The binder covered a long, largely helical face of a DUF3077 domain-containing protein from Pseudomonas. Leucines, valines and methionines made up much of this surface, with polar and charged residues among them and a loop near the end of the chain at one edge.

Target sequence: MDRYEPVNKSGITNAPTEELIKSMSQVAATLRSSFTLLLSAAVRLAEAGQDEEASGLVKLAKVIEDAEDTMRIHTKDASEGKIVKLNLH

Starting design, a minibinder of 92 residues: MKKKKKEKKVLKMLLELLTGVVEIIESVFDDSSDTEDNIEKLGELMVKIIKFEKKAKKDGDKPLLEVIEALAQLVAALIEFMNILREFKKAV

Predicted starting complex, target first:
């Protein structure tokens, strides 16, 4: 099979990029699930009178929410053939 | 009442573990970080998470166990992502 027909729509046959996109999507989905569980745990701690611990969980959940948003931006960039900034330079 | 002091200590240890996980998540988005170093630190966190999981199961603390299991899934996903990112850098 000759390769003189370079129909390059970037990402069609690029298996490493497809693996990266899938992995970034899975991380984003896991960040969202963790965010939901941490907020639920924070509510339970606050109801139990453990306000300091509840406040700590809310702060951590906020960082996770921001990380999900950033990861989804990178996932979209990769699926559009753009250079992903995560440690790729 | 008498057991609240022990429960508060366990929750503080969990918050310290969560802080470590969040710091590595932030490191993933920081281009000054090293991929191999992040993988190693995530592995160390996974060992700690598994240890807490055993303790939470033994104590029957379901809300704590749910949080610990979510952290394990997140750290496992991050390890797999970092491995794939490392291979992607080699292909580029």
């Amino acid at each position: 099979m000759d390769r003189y027909e370079p129909v390059n729509k970037s990402g069609i046959t690029n298996a490493p990029t497809e693996e990266l996109i899938k992995s970034m999507s899975q991380v984003a989905a896991t960040l969202r699930s963790s965010f939901t569980l941490l907020l639920s745990a924070a509510v339970r701690l606050a109801e139990a009178g453990q306000d300091e611990e509840a406040s700590g969980l809310v702060k951590l959940a906020k960082v996770i929410e921001d990380a999900e948003d950033t990861m989804r931006i990178h996932t979209k960039d990769a699926s559009e053939g753009k250079i992903v900034k995560l440690n790729l330079h | 009442m008498k057991k609240k002091k022990k429960e508060k200590k366990v929750l503080k240890m969990l918050l310290e573990l969560l802080t470590g996980v969040v710091e590595i998540i932030e490191s993933v988005f920081d281009d000054s970080s090293d991929t191999e170093d992040n993988i190693e630190k995530l592995g160390e966190l996974m060992v700690k998470i598994i240890k807490f999981e055993k303790k939470a199961k033994k104590d029957g603390d379901k809300p704590l166990l749910e949080v610990i299991e979510a952290l394990a899934q997140l750290v496992a996903a991050l390890i797999e992502f970092m491995n794939i990112l490392r291979e992607f850098k080699k292909a580029v």

The binder lay against this face with its first and third helices. Every effect described here rests on a computer's assessment of a predicted interface, so structures and outcomes alike were computed, not measured. Each variant was built on, and compared with, the best design so far, called the baseline. Replacements always refer to binder residues.

The first variant changed Phe81 to Arg, in the third helix, and predicted binding was much weaker. The phenyl ring had rested among the target's Leu20, Ser23, Met24, Val27, Met71 and Leu86. With arginine, the binder could not be placed reliably, probably because this mostly oily patch offered nothing to compensate a buried charge.

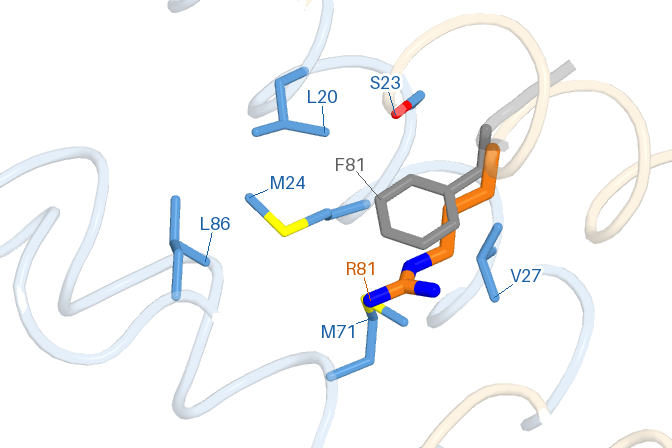
Phe81 to Arg among target Leu20, Met24, Val27 and Met71, with the old side chain gray, the new one orange and target residues blue. Only one of the repeated predictions is pictured each time, with dashes for its possible hydrogen bonds; the discussion ignores those that don't recur across predictions.

Leu78 to Arg, one helical turn earlier, was predicted to impair binding severely. The leucine had only grazed target Val27, yet the variant had no dependable binding arrangement. So slight a contact hardly explained the loss; the charge may have disturbed packing within the binder or beside the interface.

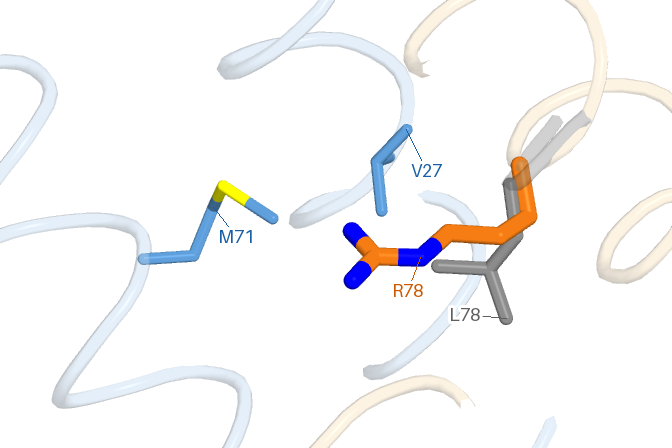
Leu78 to Arg near target Val27 and Met71.

With Leu85 to Pro, the binder was predicted to bind far more weakly. Leu85 had only brushed the target's Leu20, Leu86 and Asn87, but without it no convincing complex emerged. Proline lacks the amide hydrogen that a helix needs for hydrogen bonding, so a distorted third helix was a likely cause.

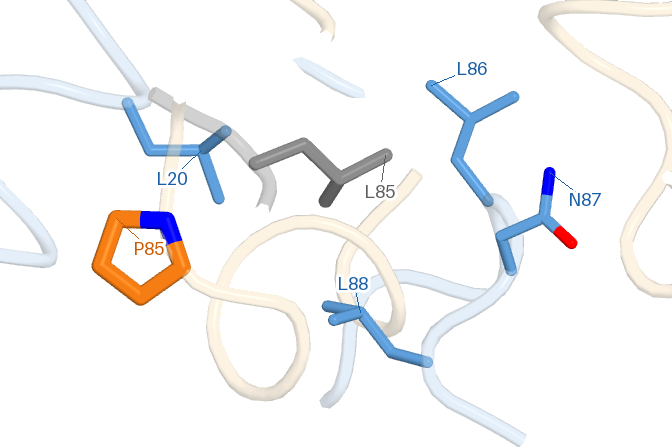
Leu85 to Pro, overlaid on the earlier pose, near target Leu20, Leu86 and Asn87.

Phe81 to Leu was expected to hurt, and it too left the binder's position uncertain. Leucine preserved the hydrophobic character, but it is smaller than phenylalanine and lacks a flat ring. It may have been unable to span the patch from target Leu20 to Met71.

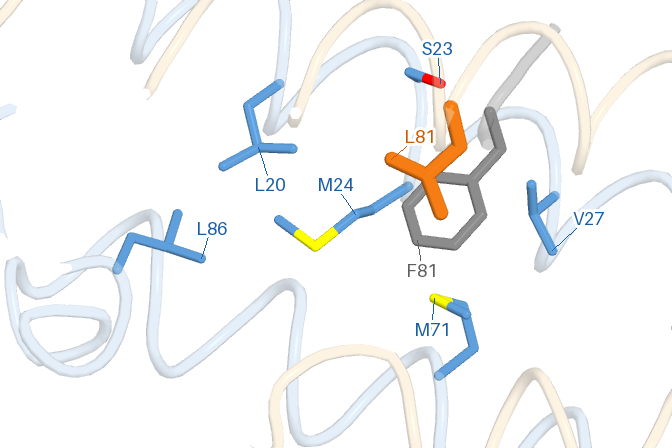
Phe81 to Leu beside target Leu20, Met24, Val27 and Met71.

Pro63 to Glu, at the start of the third helix, was predicted to improve binding greatly. Proline had scarcely reached target Arg44, whereas glutamate lay against it and formed a salt bridge. The charge pairing plausibly contributed, though simply removing the rigid proline may also have helped. This variant became the baseline.

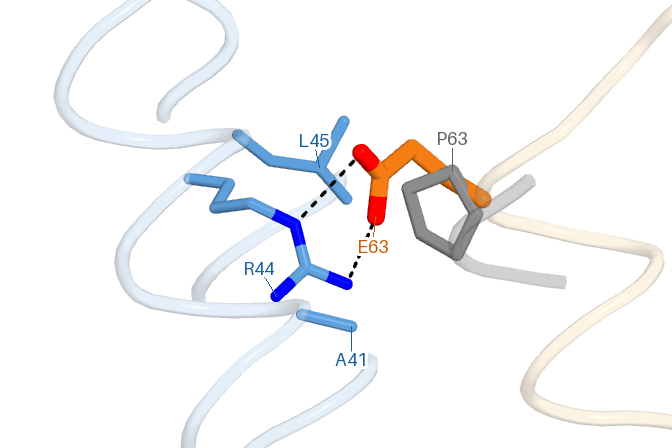
Pro63 to Glu near target Ala41, Arg44 and Leu45, with the old binder overlaid on the new pose.

Leu78 to Lys made predicted binding much weaker. In this baseline the leucine sat against target Val27, and with lysine the complex could not be modelled with confidence. As with arginine, the likely difficulty was a positive charge in nonpolar surroundings.

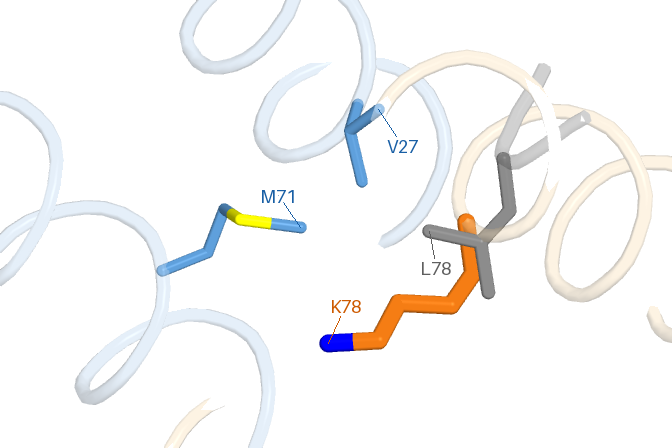
Leu78 to Lys near target Val27 and Met71.

The next variant combined Lys4 to Asn, Leu71 to Trp and Leu78 to Trp, and was expected to hurt badly. Position 4 made no lasting contact in either form. Trp71 newly reached the target's Leu38 and Ile64, while Trp78 kept Val27 and added Met71. The added contacts did not account for the loss. Two bulky rings may have crowded the interface, but no single replacement could be blamed.

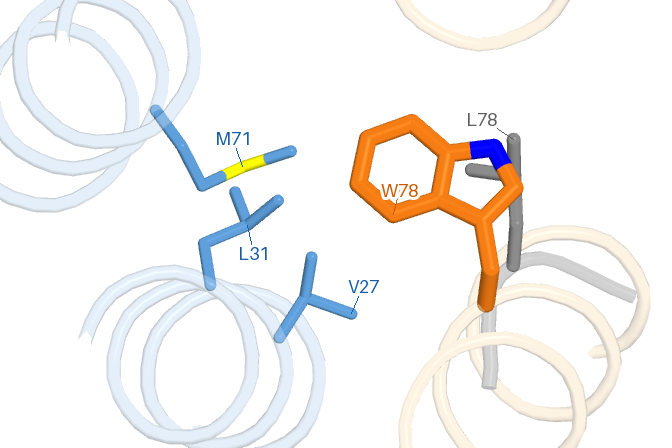
Leu78 to Trp beside target Val27, Leu31 and Met71.

Phe29 to Tyr, in the first helix, was predicted to impair binding sharply. Phenylalanine had touched the target's His74 and Leu86; tyrosine kept His74 but traded Leu86 for Thr70. That modest shift did not readily explain so large an effect, although the added hydroxyl may have been hard to accommodate without a hydrogen-bond partner.

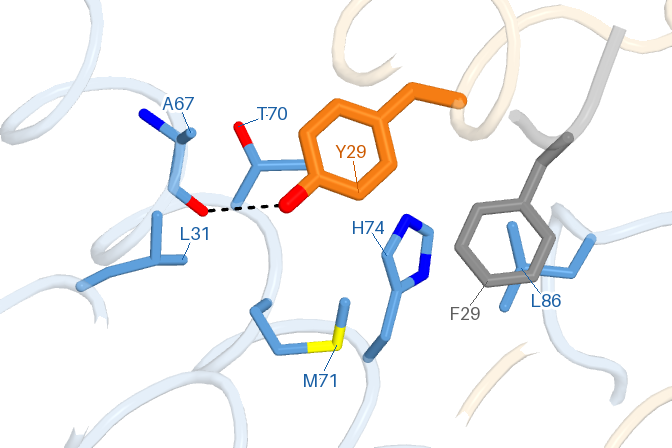
Phe29 to Tyr near target Thr70, His74 and Leu86, with the old binder overlaid on the new pose.

Together, Lys4 to Leu, Leu15 to Tyr and Leu85 to Ala left predicted binding about the same. Leu4 reached target Leu45, Tyr15 retained the contact with Leu60, and position 85 moved from Leu20 to Leu88. The binder's Asp30 and Ser33 also gained hydrogen bonds to target Asn87. These new contacts brought no net benefit, and the baseline stayed.

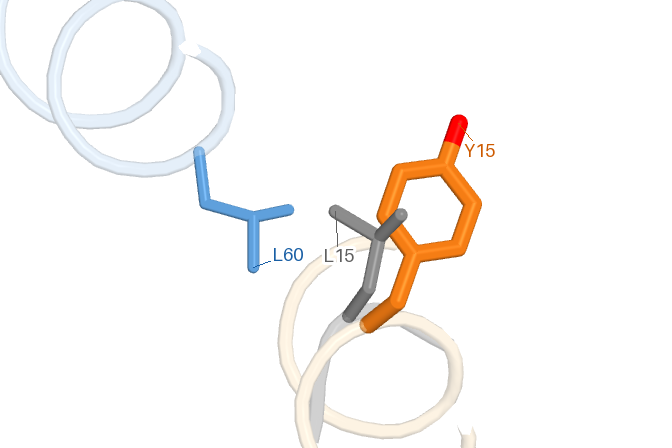
Leu15 to Tyr beside target Leu60, with the old binder overlaid on the new pose.

Phe81 to Tyr was predicted to bind much more tightly. The ring kept the target's Leu20, Met24, Val27 and Met71, and the residue's backbone now formed a hydrogen bond to Ser23. The whole binder shifted: its Ala77 gained target Gln26, its Phe29 left His74 and Leu86, and its Leu85 left Leu20. The benefit may therefore have come from a better overall seating, with the aromatic packing preserved. Tyr81 was carried forward.

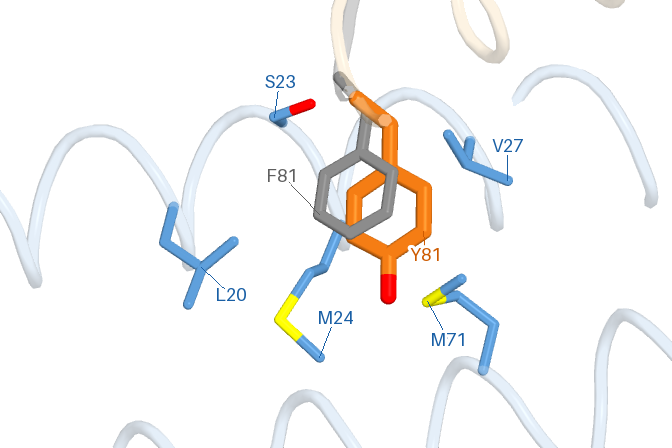
Phe81 to Tyr among target Leu20, Ser23, Met24, Val27 and Met71.

A variant with Glu63 to Ser, Ala70 to Glu and Ala77 to Thr showed little change in predicted binding. Serine gave up the salt bridge to target Arg44. Glu70 hydrogen-bonded to the side chain and backbone of target Ser34 and lay along Leu37 and Leu38, while Thr77 exchanged Gln26 for Thr30. The binder shifted again. Gains and losses may have cancelled, or the salt bridge may never have been essential. None of these replacements was kept.

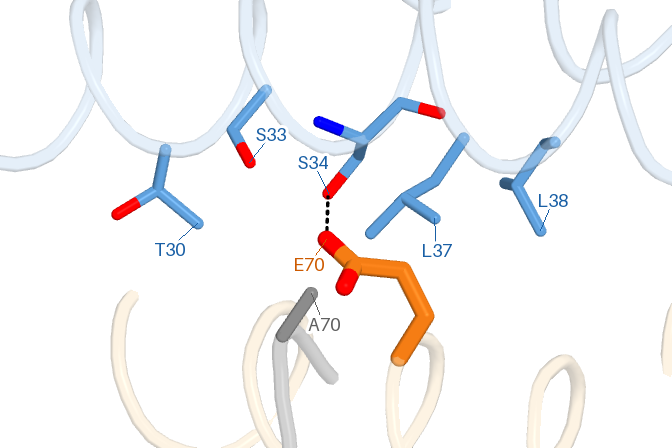
Ala70 to Glu beside target Ser34, Leu37 and Leu38.

Leu14 to Phe, Glu63 to Val and Ala70 to Ser were together predicted to improve binding. Where Leu14 had made no lasting contact, phenylalanine reached the target's Glu53 and Leu57. Val63 lost the salt bridge but nestled against Ala41, Arg44 and Leu45 of the target. Ser70 hydrogen-bonded to target Ser34, as the alanine's backbone had, and also touched Leu37. Contacts along the first helix rearranged as well. Broader nonpolar packing was a plausible explanation, but the credit belonged to the set, and all three entered the baseline.

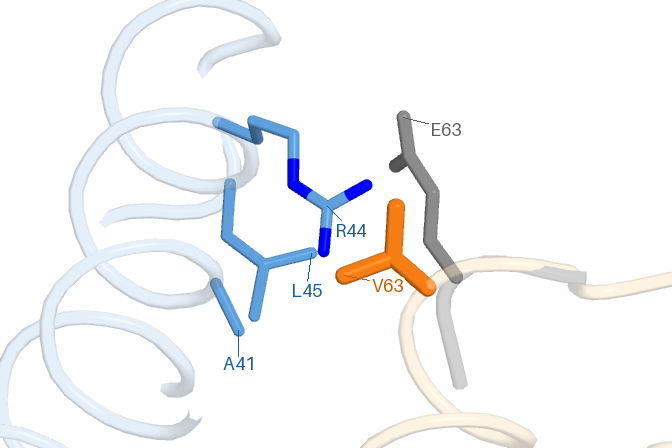
Glu63 to Val against target Ala41, Arg44 and Leu45, with the old binder overlaid on the new pose.

Predicted binding was weaker with Phe14 to Val, Leu15 to Glu and Glu80 to Arg. The shorter valine lost the target's Glu53 and Leu57. Glu15 lost the contact with target Glu52, whose like charge may have repelled it, and position 80 still only skimmed Ser23. A loosened first helix was a reasonable inference, though the replacements were not tested separately.

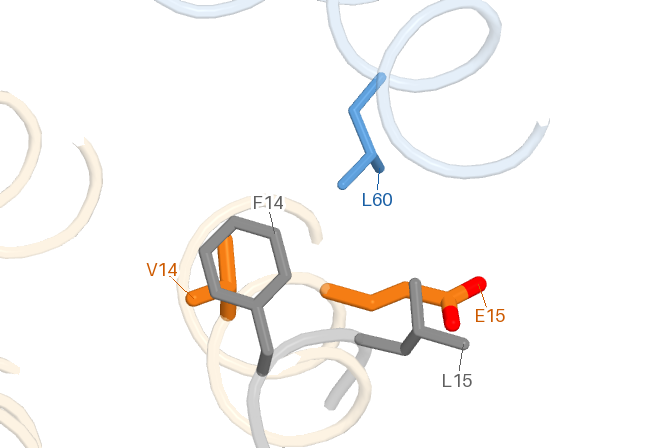
Phe14 to Val and Leu15 to Glu, shown with target Leu60 and with the old binder overlaid on the new pose.

Val92 to Asn, at the binder's last residue, had essentially no effect on predicted binding. It removed a contact with target Asn87, which apparently mattered little, as is common at a flexible chain end. Valine was retained.

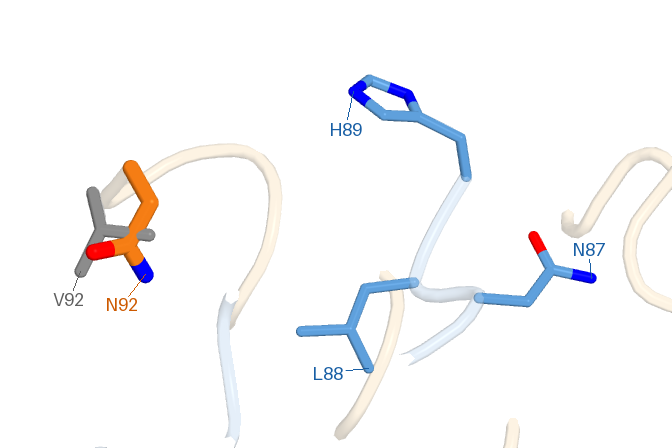
Val92 to Asn near target Asn87, Leu88 and His89.

Ser70 to Tyr, Leu71 to Ile and Tyr81 to Phe were predicted to bind about as tightly as the baseline. Tyr70 gave up the hydrogen bond to target Ser34 but added Leu38, which Ile71 lost. Phe81 touched target Ser23 and Leu86 in place of Leu20, and the binder's backbone gained hydrogen bonds to Asn87. The hydroxyl at position 81 thus seemed dispensable in this setting, perhaps because other changes compensated. The baseline was unchanged.

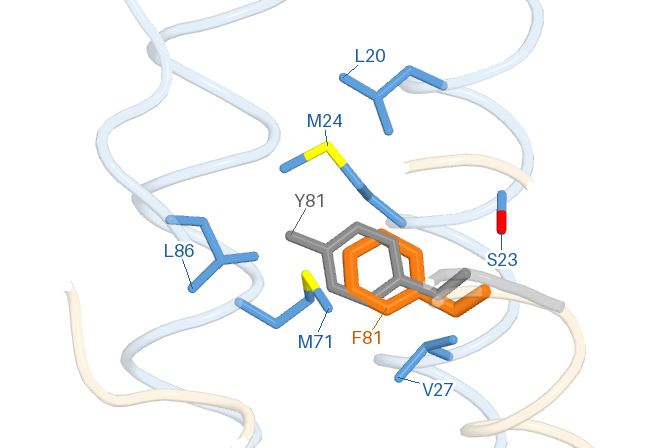
Tyr81 to Phe among target Ser23, Met24, Val27, Met71 and Leu86.

Ala77 to Tyr was expected neither to help nor to hurt. The ring kept the contact with target Thr30 and extended to Gln26. There was evidently room for it, but these polar neighbours probably offered little reward for a larger hydrophobic surface, and alanine stayed.

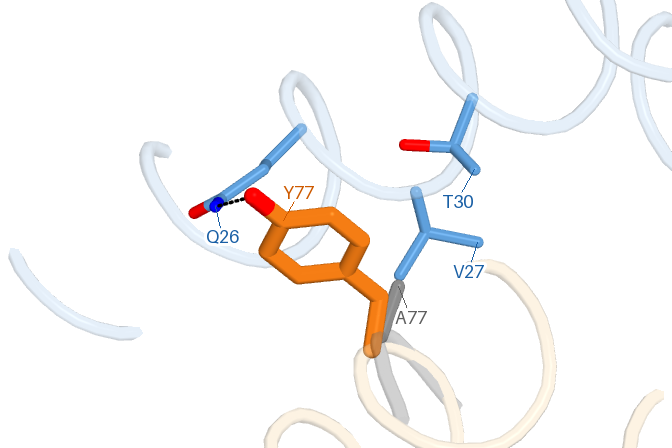
Ala77 to Tyr near target Gln26, Val27 and Thr30.

Combining Leu18 to Val, Phe29 to Met and Val92 to Asn also left predicted binding roughly level. Val18 kept target Leu57 and exchanged Gly56 for Leu38 and Leu60. Met29 covered the target's Ala67, Thr70 and Met71 just as phenylalanine had, suggesting that a flexible nonpolar chain could stand in for the ring. Asn92 only brushed target Leu88. The set was not adopted.

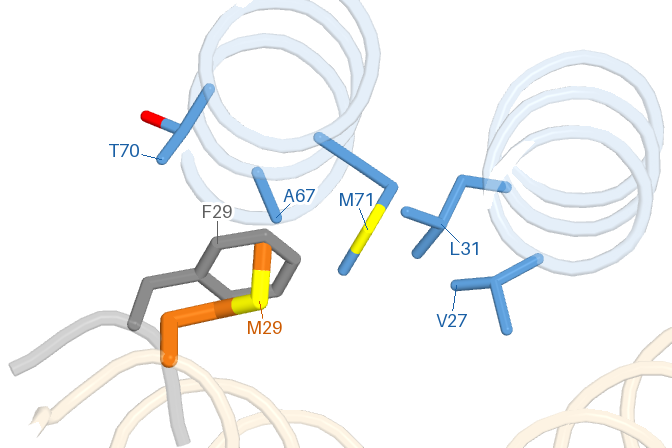
Phe29 to Met beside target Ala67, Thr70 and Met71.

Leu85 to Val made no appreciable difference to predicted binding and was not kept. Both residues met target Leu20 only lightly. This tolerance supported the idea that proline had done its damage through the backbone.

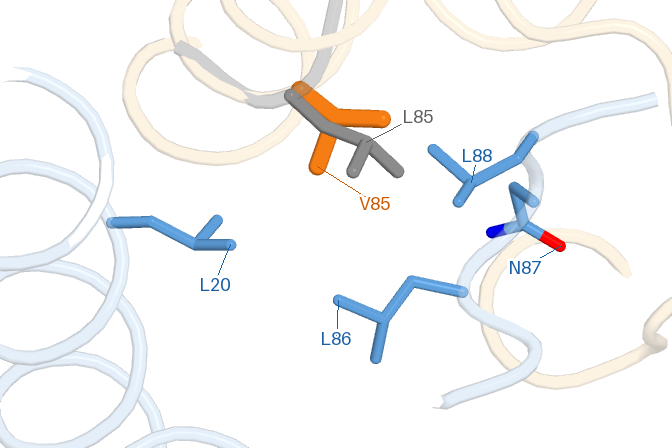
Leu85 to Val near target Leu20, Asn87 and Leu88.

With Ala91 to Arg, predicted binding held steady, and so did the baseline. Arginine touched target Pro16 as alanine had and formed no salt bridge. Near the end of the helix, its charge could presumably remain in solvent.

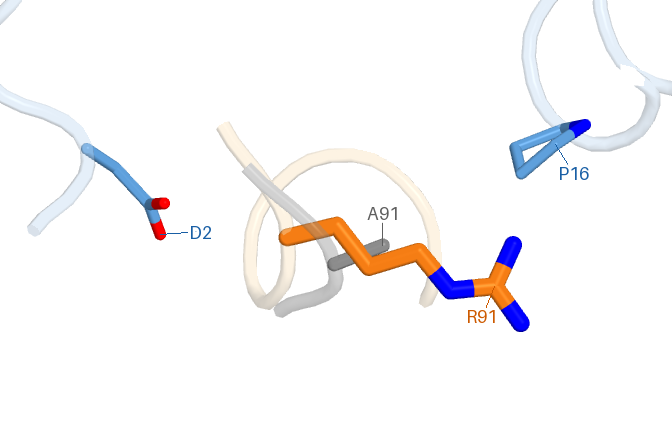
Ala91 to Arg near target Asp2 and Pro16.

The best design overall carried Leu14 to Phe, Pro63 to Val, Ala70 to Ser and Phe81 to Tyr. It was predicted to bind much more tightly than the starting design, with a confidently modelled interface.

Final design: MKKKKKEKKVLKMFLELLTGVVEIIESVFDDSSDTEDNIEKLGELMVKIIKFEKKAKKDGDKVLLEVIESLAQLVAALIEYMNILREFKKAV

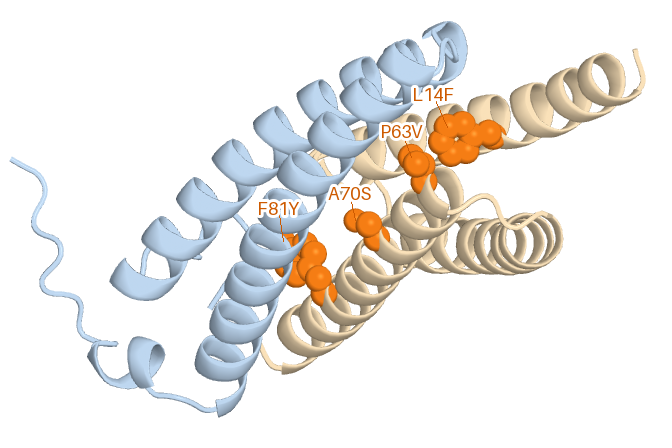
The final complex, with the target pale blue, the binder pale orange and the side chains that differ from the start shown as orange spheres.

For this target, the predictions favored two helices presenting mostly nonpolar side chains. The clearest preference was for an aromatic ring at binder position 81, tyrosine or in some settings phenylalanine, against the target's Leu20, Met24, Val27 and Met71. The binder's Leu71, Leu74, Ile84 and Phe88 extended that hydrophobic strip, with leucine the preferred residue at 78. Position 63 did better with glutamate than with proline beside target Arg44, and valine served well there in company with Phe14 and with Ser70, which faced target Ser34.

On the first helix, the predictions favored keeping sizeable hydrophobic residues at 14 and 15, near the target's Glu52, Glu53 and Leu57, and phenylalanine or possibly methionine at 29. They disfavored positive charge at 78 or 81, leucine at 81, tyrosine at 29, proline at 85 and the variant with tryptophans at both 71 and 78. Positions 77, 91 and 92 tolerated the replacements tried, but extra contacts alone were no guarantee of stronger predicted binding.